Antibody Fv replacements against a Sphingomonadaceae MarR-type HTH protein

Target sequence: MAAADALAPKLGRLQRMTEAAIRDAGDSGLTADEVAARLKMDRWSVQPRTSELRRKGIIRDSGQRRPNITGKAAIVWIAAPAEQPAS

Starting Fv: VH: QVQLVQSGAEVKKPGASVKVSCKASGYTFTNALMHWVRQAPGQRLEWMGWINPNNGKTRYSQKFQDRVTITRDTSTTTAYMELSSLRSEDTAVYYCALTLFGSSKSPETIWGQGTMVTVSS VL: DIVMTQSPDSLAVSLGERATINCKSSQSLLDDETEENDLAWYQQKPGQPPNLLIYWASNRASGVPDRFSGSGSGTDFTLTISSLQAEDVAVYYCHQDNGLPFTFGGGTKVEIK

The predicted pose of the binder on its target:
């Protein structure tokens, strides 16, 4: 059984909602705080989901930064590109 | 050319308030947080707080929370810092500062020229 | 509050020689999200506001000479001036924006020996 299948029920609704919000934002992307604002949730509920999604290769760092609620430069997340063929 | 131009030096008595202005130009005023930082003579820099000019929200250092008010006027692209109940230890140079980012280029940090506030009886 | 401790408080260095300034933070400045260290170095000359030299521990700001370099991670950071010039006489501050309140080190005064 693939690790992704074993993790799906444990990832929970919030990880799927986080991914969807980031995909919907397209190339503009979202910071974790902007995702939290869209989902009407606390930053602490959302930020671990962005780390999980990054580790899975589902989202990536756009290289752009926007200020978060503390005033610190935060990653602007975008959807990762489609999986490339093996070469 | 990004500029932050602050109001002139102030001399105040203990117990008074001071309001320092910071006129911003050369960038879209609502695109960067405005920070306020002070430096007493011979002392380290001390962060006081910031304002988001887009929505007026602020964050303050707990040390100043009870006495500092940071505001902005988007029509004049000006930020303000008011410090109340002044004491002699509030004698310092007060700076506004910002960092421009949201680009793939390195951050650019801009400081006002500083405003000397002297508190003496 | 994250305490920033600089050493030494002052440093006298001959022209053309290396100056080394240390900064220690009371907590790790490594950001779990960005994987950058939220540590900057500023130069301040008398009567002037600070100028940014280094951001994210090791990145040189635009227009800053190659003789300035930053290194370190976590809690221990170093600013190095590889060949001190006369115009480098100033006070140098480390600064963190990893956590509120944002805080500065106590400063290191660099002088010509």
């Amino acid at each position: 059984m693939a690790a992704a299948d074993a993790l799906a029920p444990k990832l929970g609704r919030l990880q799927r909602m986080t991914e969807a919000a980031i995909r919907d934002a397209g190339d503009s992307g979202l910071t974790a705080d902007e995702v939290a604002a869209r989902l009407k949730m606390d930053r602490w509920s959302v930020q671990p989901r962005t780390s999980e999604l990054r580790r899975k290769g589902i989202i990536r760092d756009s290289g752009q930064r926007r200020p978060n609620i503390t005033g610190k430069a935060a990653i602007v997340w975008i959807a990762a590109p489609a999986e490339q063929p093996a070469s | 050319q990004v500029q932050l131009v602050q109001s002139g030096a102030e001399v105040k008595k203990p117990g008074a308030s001071v309001k320092v202005s910071c006129k911003a130009s050369g960038y879209t005023f609502t695109n960067a947080l405005m920070h306020w930082v002070r430096q007493a003579p011979g002392q380290r820099l001390e962060w006081m707080g910031w304002i988001n000019p887009n929505n007026g929200k602020t964050r303050y250092s707990q040390k100043f929370q009870d006495r500092v008010t940071i505001t902005r006027d988007t029509s004049t692209t000006t930020a303000y810092m008011e410090l109340s109940s002044l004491r002699s230890e509030d004698t310092a140079v007060y700076y506004c500062a910002l960092t421009l980012f949201g680009s793939s280029k390195s951050p650019e940090t801009i400081w006002g020229q500083g405003t000397m506030v002297t508190v003496s009886s | 509050d994250i305490v920033m401790t600089q050493s030494p408080d002052s440093l006298a260095v001959s022209l053309g020689e290396r100056a080394t300034i240390n900064c220690k933070s009371s907590q790790s400045l490594l950001d779990d999200e960005t994987e950058e260290n939220d540590l900057a170095w500023y130069q301040q000359k008398p009567g002037q506001p600070p100028n940014l030299l280094i951001y994210w521990a090791s990145n040189r700001a635009s227009g800053v000479p190659d003789r300035f370099s930053g290194s370190g991670s976590g809690t221990d950071f170093t600013l190095t001036i590889s060949s001190l010039q006369a115009e480098d006489v100033a006070v140098y501050y480390c600064h963190q924006d990893n956590g509120l309140p944002f805080t500065f080190g106590g400063g290191t005064k660099v002088e010509i020996k």

The site centred on target residues G63 to W77, two strands joined by a loop at I69 and T70. Binder residues are prefixed H: (heavy) or L: (light), target residues are unprefixed, and numbering is sequential along each chain. All structures and binding effects were computed, not measured.

Round 1 tried L:T34->N and L:L100->M, where the old residues packed against I75 and T70 respectively. Predicted binding was worse than for the starting design. No reliable pose emerged, but losing branched side chains may have spoiled the fit.

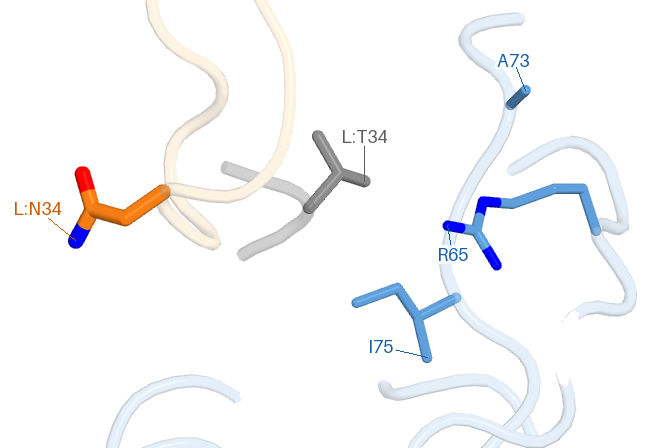
L:T34->N overlaid on the earlier pose near R65, A73 and I75, with the old side chain gray, the new one orange and target residues blue. The close-ups each come from a single predicted structure, whose polar contacts are dashed; the discussion ignores those that don't recur across predictions.

Round 2 paired L:D31->R, at a salt bridge to K72, with L:L100->P, beside T70. Engineered into the starting design, they loosened predicted binding. The pose was uncertain; arginine could repel K72, and proline could distort CDR-L3.

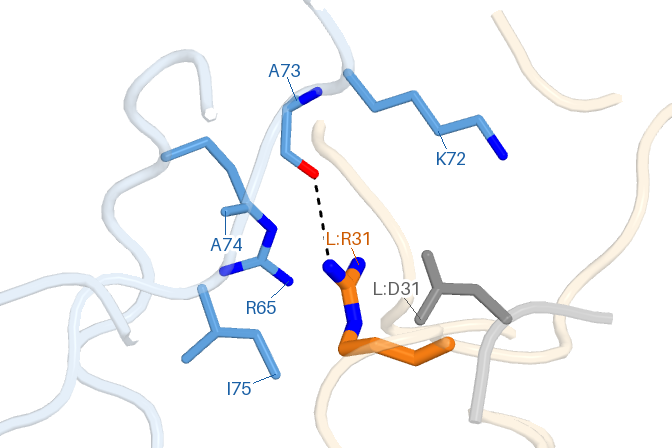
L:D31->R with K72, A73 and I75.

Round 3 combined H:R59->K and L:E33->W. The arginine grazed I69 and T70, while the glutamate lay against I75 and W77 and hydrogen-bonded to the latter. The computed verdict was reduced binding. No dependable pose was found, though tryptophan cannot accept hydrogen bonds as a carboxylate does.

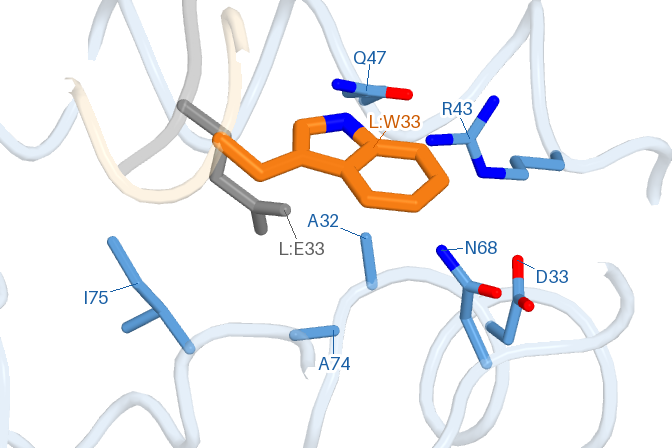
L:E33->W overlaid on the earlier pose near A32, Q47 and I75.

Round 4 tested L:E33->G at that same I75 and W77 contact, with L:N98->S, where asparagine brushed K72. The variant was predicted to bind worse, and its placement was unresolved. Glycine presumably gave up glutamate's packing and hydrogen bonding.

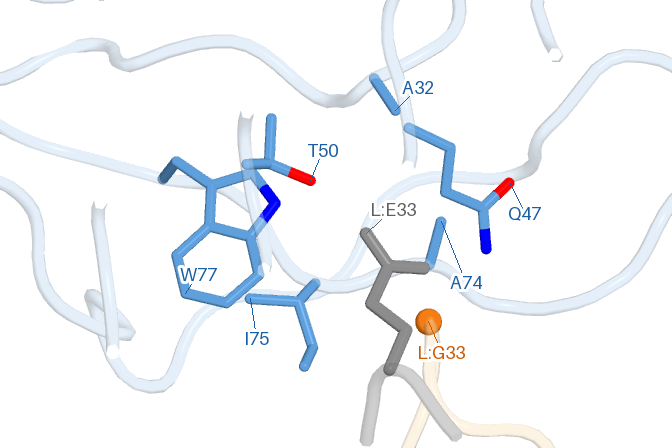
L:E33->G with I75 and W77.

Round 5 introduced H:L33->Y, where leucine rested on P67 and G71, and L:D38->L, at another salt bridge to K72. The pair weakened modelled binding and left no trustworthy pose. Tyrosine may have crowded the target's loop, or leucine may have suited the charged lysine poorly.

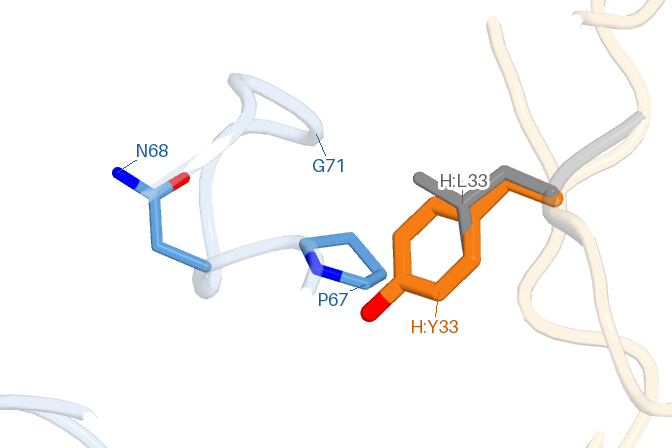
H:L33->Y overlaid on the earlier pose near P67 and G71.

Round 6 tried H:S103->T, at a serine without steady target contact, and L:D38->N, again at the K72 salt bridge. The prediction was improved binding, making this the best design so far. H:T103 grazed G63 and L:N38 only brushed K72. That salt bridge appeared dispensable, perhaps because L:D31 still paired with the lysine, but these faint contacts did not explain the gain.

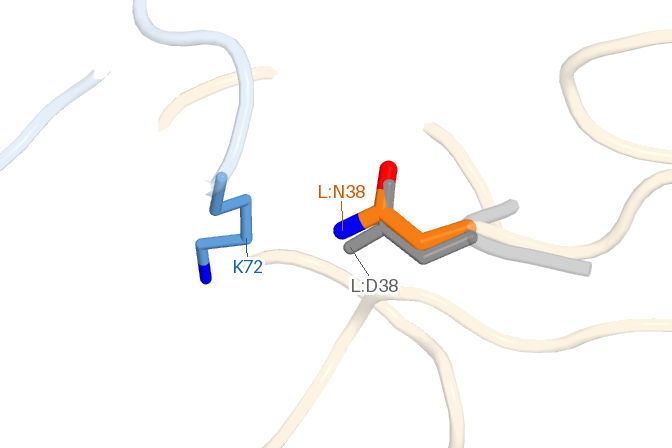
L:D38->N with K72.

Round 7 made L:D31->E and L:W56->Y, whose original residues paired with K72 and packed against R65 respectively. Predicted binding was far worse than for the best design so far, with no reliable pose. Both replacements were conservative, suggesting that aspartate's reach or tryptophan's broad ring mattered.

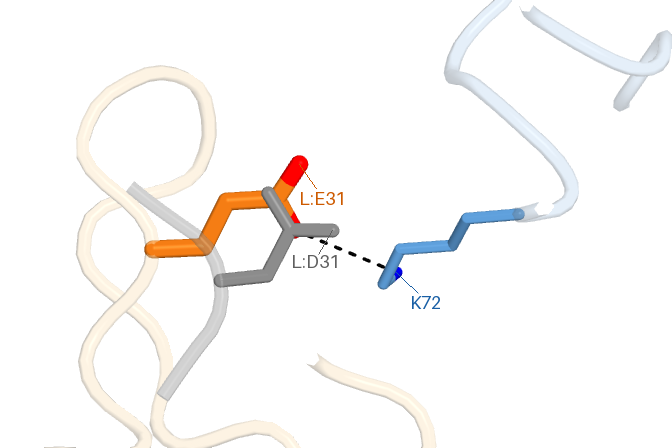
L:D31->E with K72.

Round 8 combined L:N38->Y, at the light K72 contact, with L:F102->K, where phenylalanine skimmed T70, G71 and K72. Together they roughly preserved predicted binding and were not kept. L:Y38 packed on K72 and A73 and hydrogen-bonded to the A73 backbone, while L:K102 bonded to the T70 backbone. L:E33 also gained a hydrogen bond to Q47, and L:N98 to K72. The cost of stripping water from polar groups may have offset these additions.

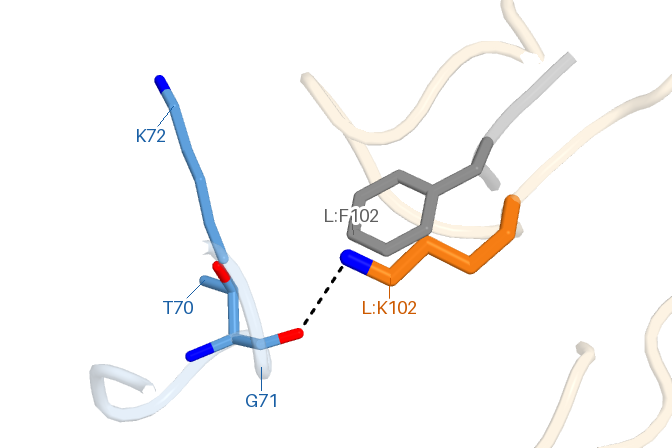
L:F102->K with T70, G71 and K72.

Round 9 paired H:L33->V, over P67 and G71, with H:S104->N, where serine just reached G63. The computed verdict was greatly reduced binding. The pose was uncertain, but valine may have been too short for the loop, or asparagine too large beside G63.

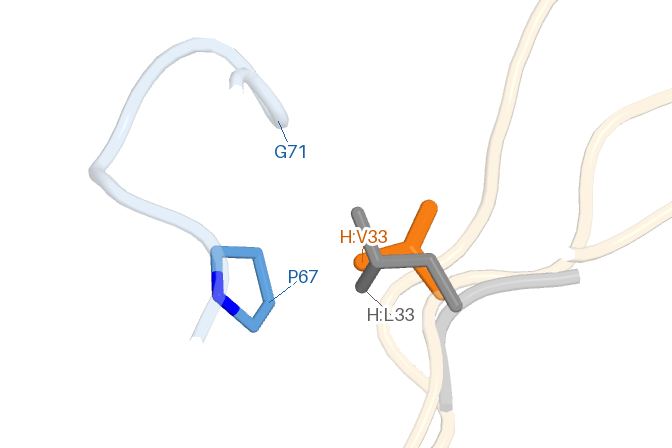
H:L33->V overlaid on the earlier pose near P67 and G71.

Round 10 tested H:S104->G beside G63 and H:P107->L, at a proline without steady target contact. Predicted binding was far better, and this became the best design so far. H:G104 only grazed G63 and H:L107 made no lasting contact. However, H:F101 gained packing on R66, and H:K105 formed a salt bridge to D61 and a backbone hydrogen bond to G63. L:E33 lost its W77 hydrogen bond and L:T34 its I75 packing. Added backbone freedom probably let CDR-H3 settle against the strand.

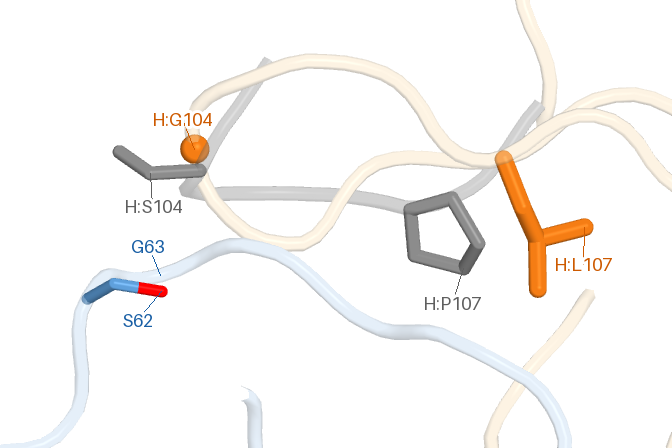
H:S104->G and H:P107->L with S62 and G63.

Round 11 combined H:F29->S, at a residue with no steady target contact, and H:G104->S, restoring serine beside G63. These tightened predicted binding and were carried forward. H:S29 stayed out of contact, but H:S104 and H:G102 made backbone-to-backbone hydrogen bonds with G63 and R65 respectively. H:N31 gained packing on R66, H:F101 traded R65 for P67, and H:K105 lost its D61 and G63 bonds. CDR-H3 seemed to pair along the strand's edge without needing glycine at H:104, which hinted that H:P107->L had driven the previous gain.

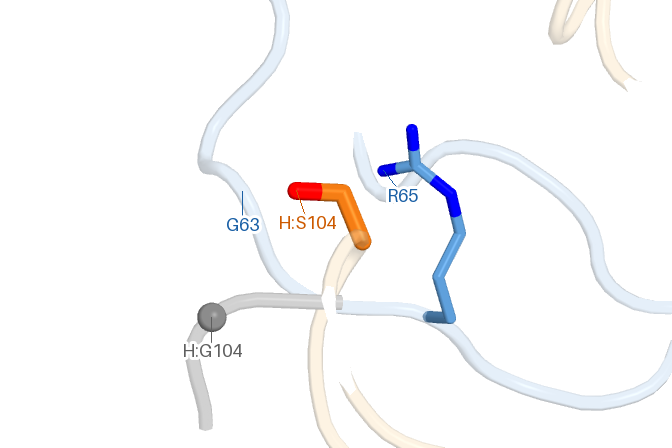
H:G104->S with G63 and R65, the old binder overlaid on the new pose.

Round 12 tried H:G102->N, at the backbone bond to R65, and L:N38->W, at the faint K72 contact. The prediction was much weaker binding. L:W38 packed on K72 and A73, but H:N102 merely brushed Q64 and R65, losing the backbone bond, and H:F101 left R66. Strand pairing may have depended on glycine's flexibility, although tryptophan's bulk could also have contributed.

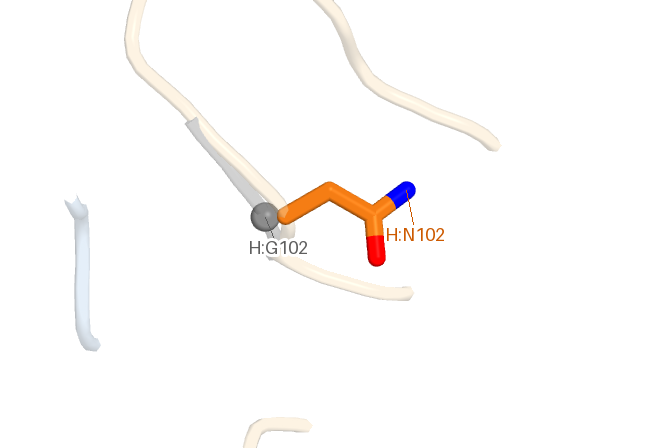
H:G102->N, with no target residue near enough to draw.

Round 13 made H:L33->G and L:L100->Y, replacing the leucines against P67 and G71 and against T70. Modelled binding was far worse. H:G33 scarcely reached P67, and L:Y100 had no steady contact. H:N31 and H:W50 found new contacts, but the CDR-H3 backbone bonds vanished, as did one from H:R59 to I69. The leucines probably helped hold the target's loop in position.

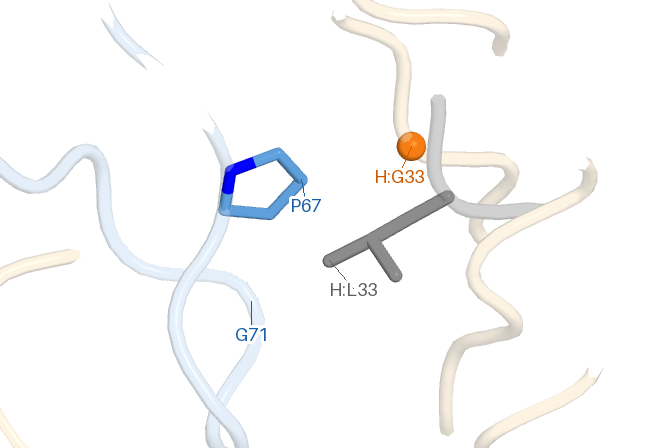
H:L33->G with P67 and G71.

Round 14 paired H:F101->V, where the ring covered R66, P67 and A73, with L:L100->H at T70. They loosened predicted binding. H:V101 packed on R65 and A73 instead. L:H100 packed on T70 and hydrogen-bonded to its backbone, while H:W50 lost those same interactions. Valine probably covered too little, or histidine competed with H:W50.

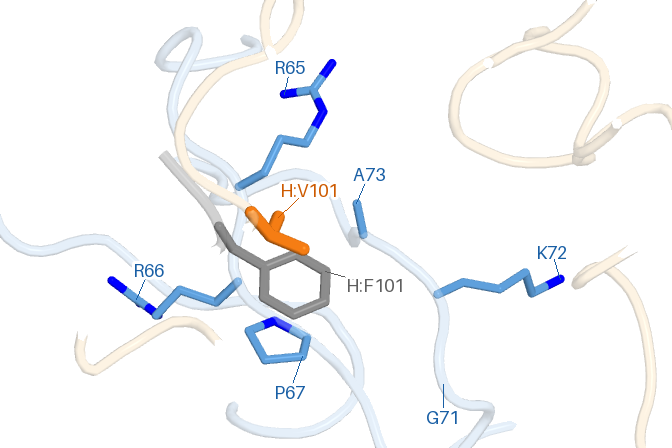
H:F101->V with R65, R66, P67 and A73.

Round 15 tested H:N31->H, against R66, and H:T103->V, where threonine skimmed G63, Q64 and R65. The computed verdict was essentially unchanged binding, so neither was kept. H:H31 added a hydrogen bond to R66, H:V103 packed on Q64, and H:K105 regained its D61 and G63 bonds. Why these brought no gain was unclear.

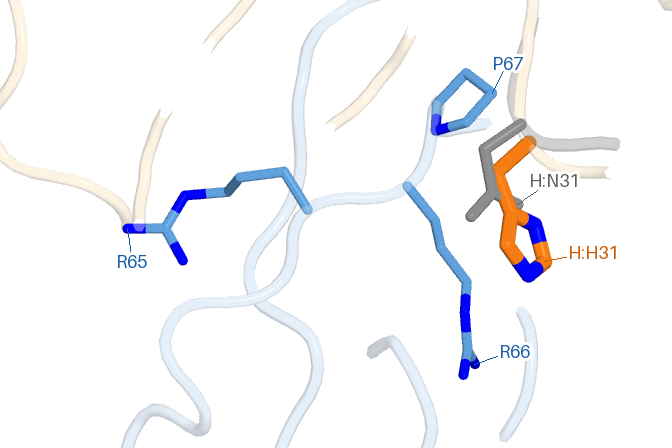
H:N31->H with R65, R66 and P67.

The best design overall came from round 11. It carried H:F29->S, H:S103->T, H:P107->L and L:D38->N, had a confidently modelled interface, and was predicted to bind far better than the start.

Final Fv: VH: QVQLVQSGAEVKKPGASVKVSCKASGYTSTNALMHWVRQAPGQRLEWMGWINPNNGKTRYSQKFQDRVTITRDTSTTTAYMELSSLRSEDTAVYYCALTLFGTSKSLETIWGQGTMVTVSS VL: DIVMTQSPDSLAVSLGERATINCKSSQSLLDDETEENNLAWYQQKPGQPPNLLIYWASNRASGVPDRFSGSGSGTDFTLTISSLQAEDVAVYYCHQDNGLPFTFGGGTKVEIK

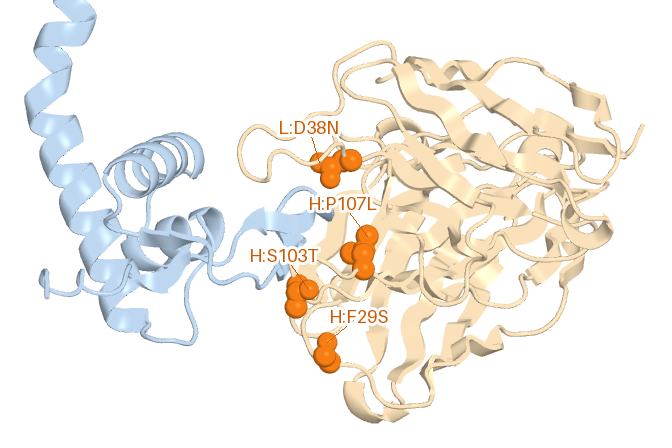
The final complex, with the target pale blue, the binder pale orange and side chains differing from the start as orange spheres.

Replacements always came in pairs, so individual preferences remained inferences. The predictions favored a hydrophobic cradle for the target's P67 to G71 turn: leucines at H:33 and L:100 and aromatic rings at H:W50 and H:F101, with H:W50 and H:R59 bonding to the turn's backbone. They also favored CDR-H3 backbone pairing with G63 and R65, with glycine at H:102, a small residue at H:104 and leucine rather than proline at H:107.

On the light chain, the predictions favored a short acid at L:D31 for K72, glutamate at L:E33 against I75 and W77, tryptophan at L:W56 against A73, and a small neutral polar residue at L:38. They argued against resizing the cradle's side chains, replacing H:G102, altering L:D31 or L:E33, or expecting extra contacts alone to strengthen binding.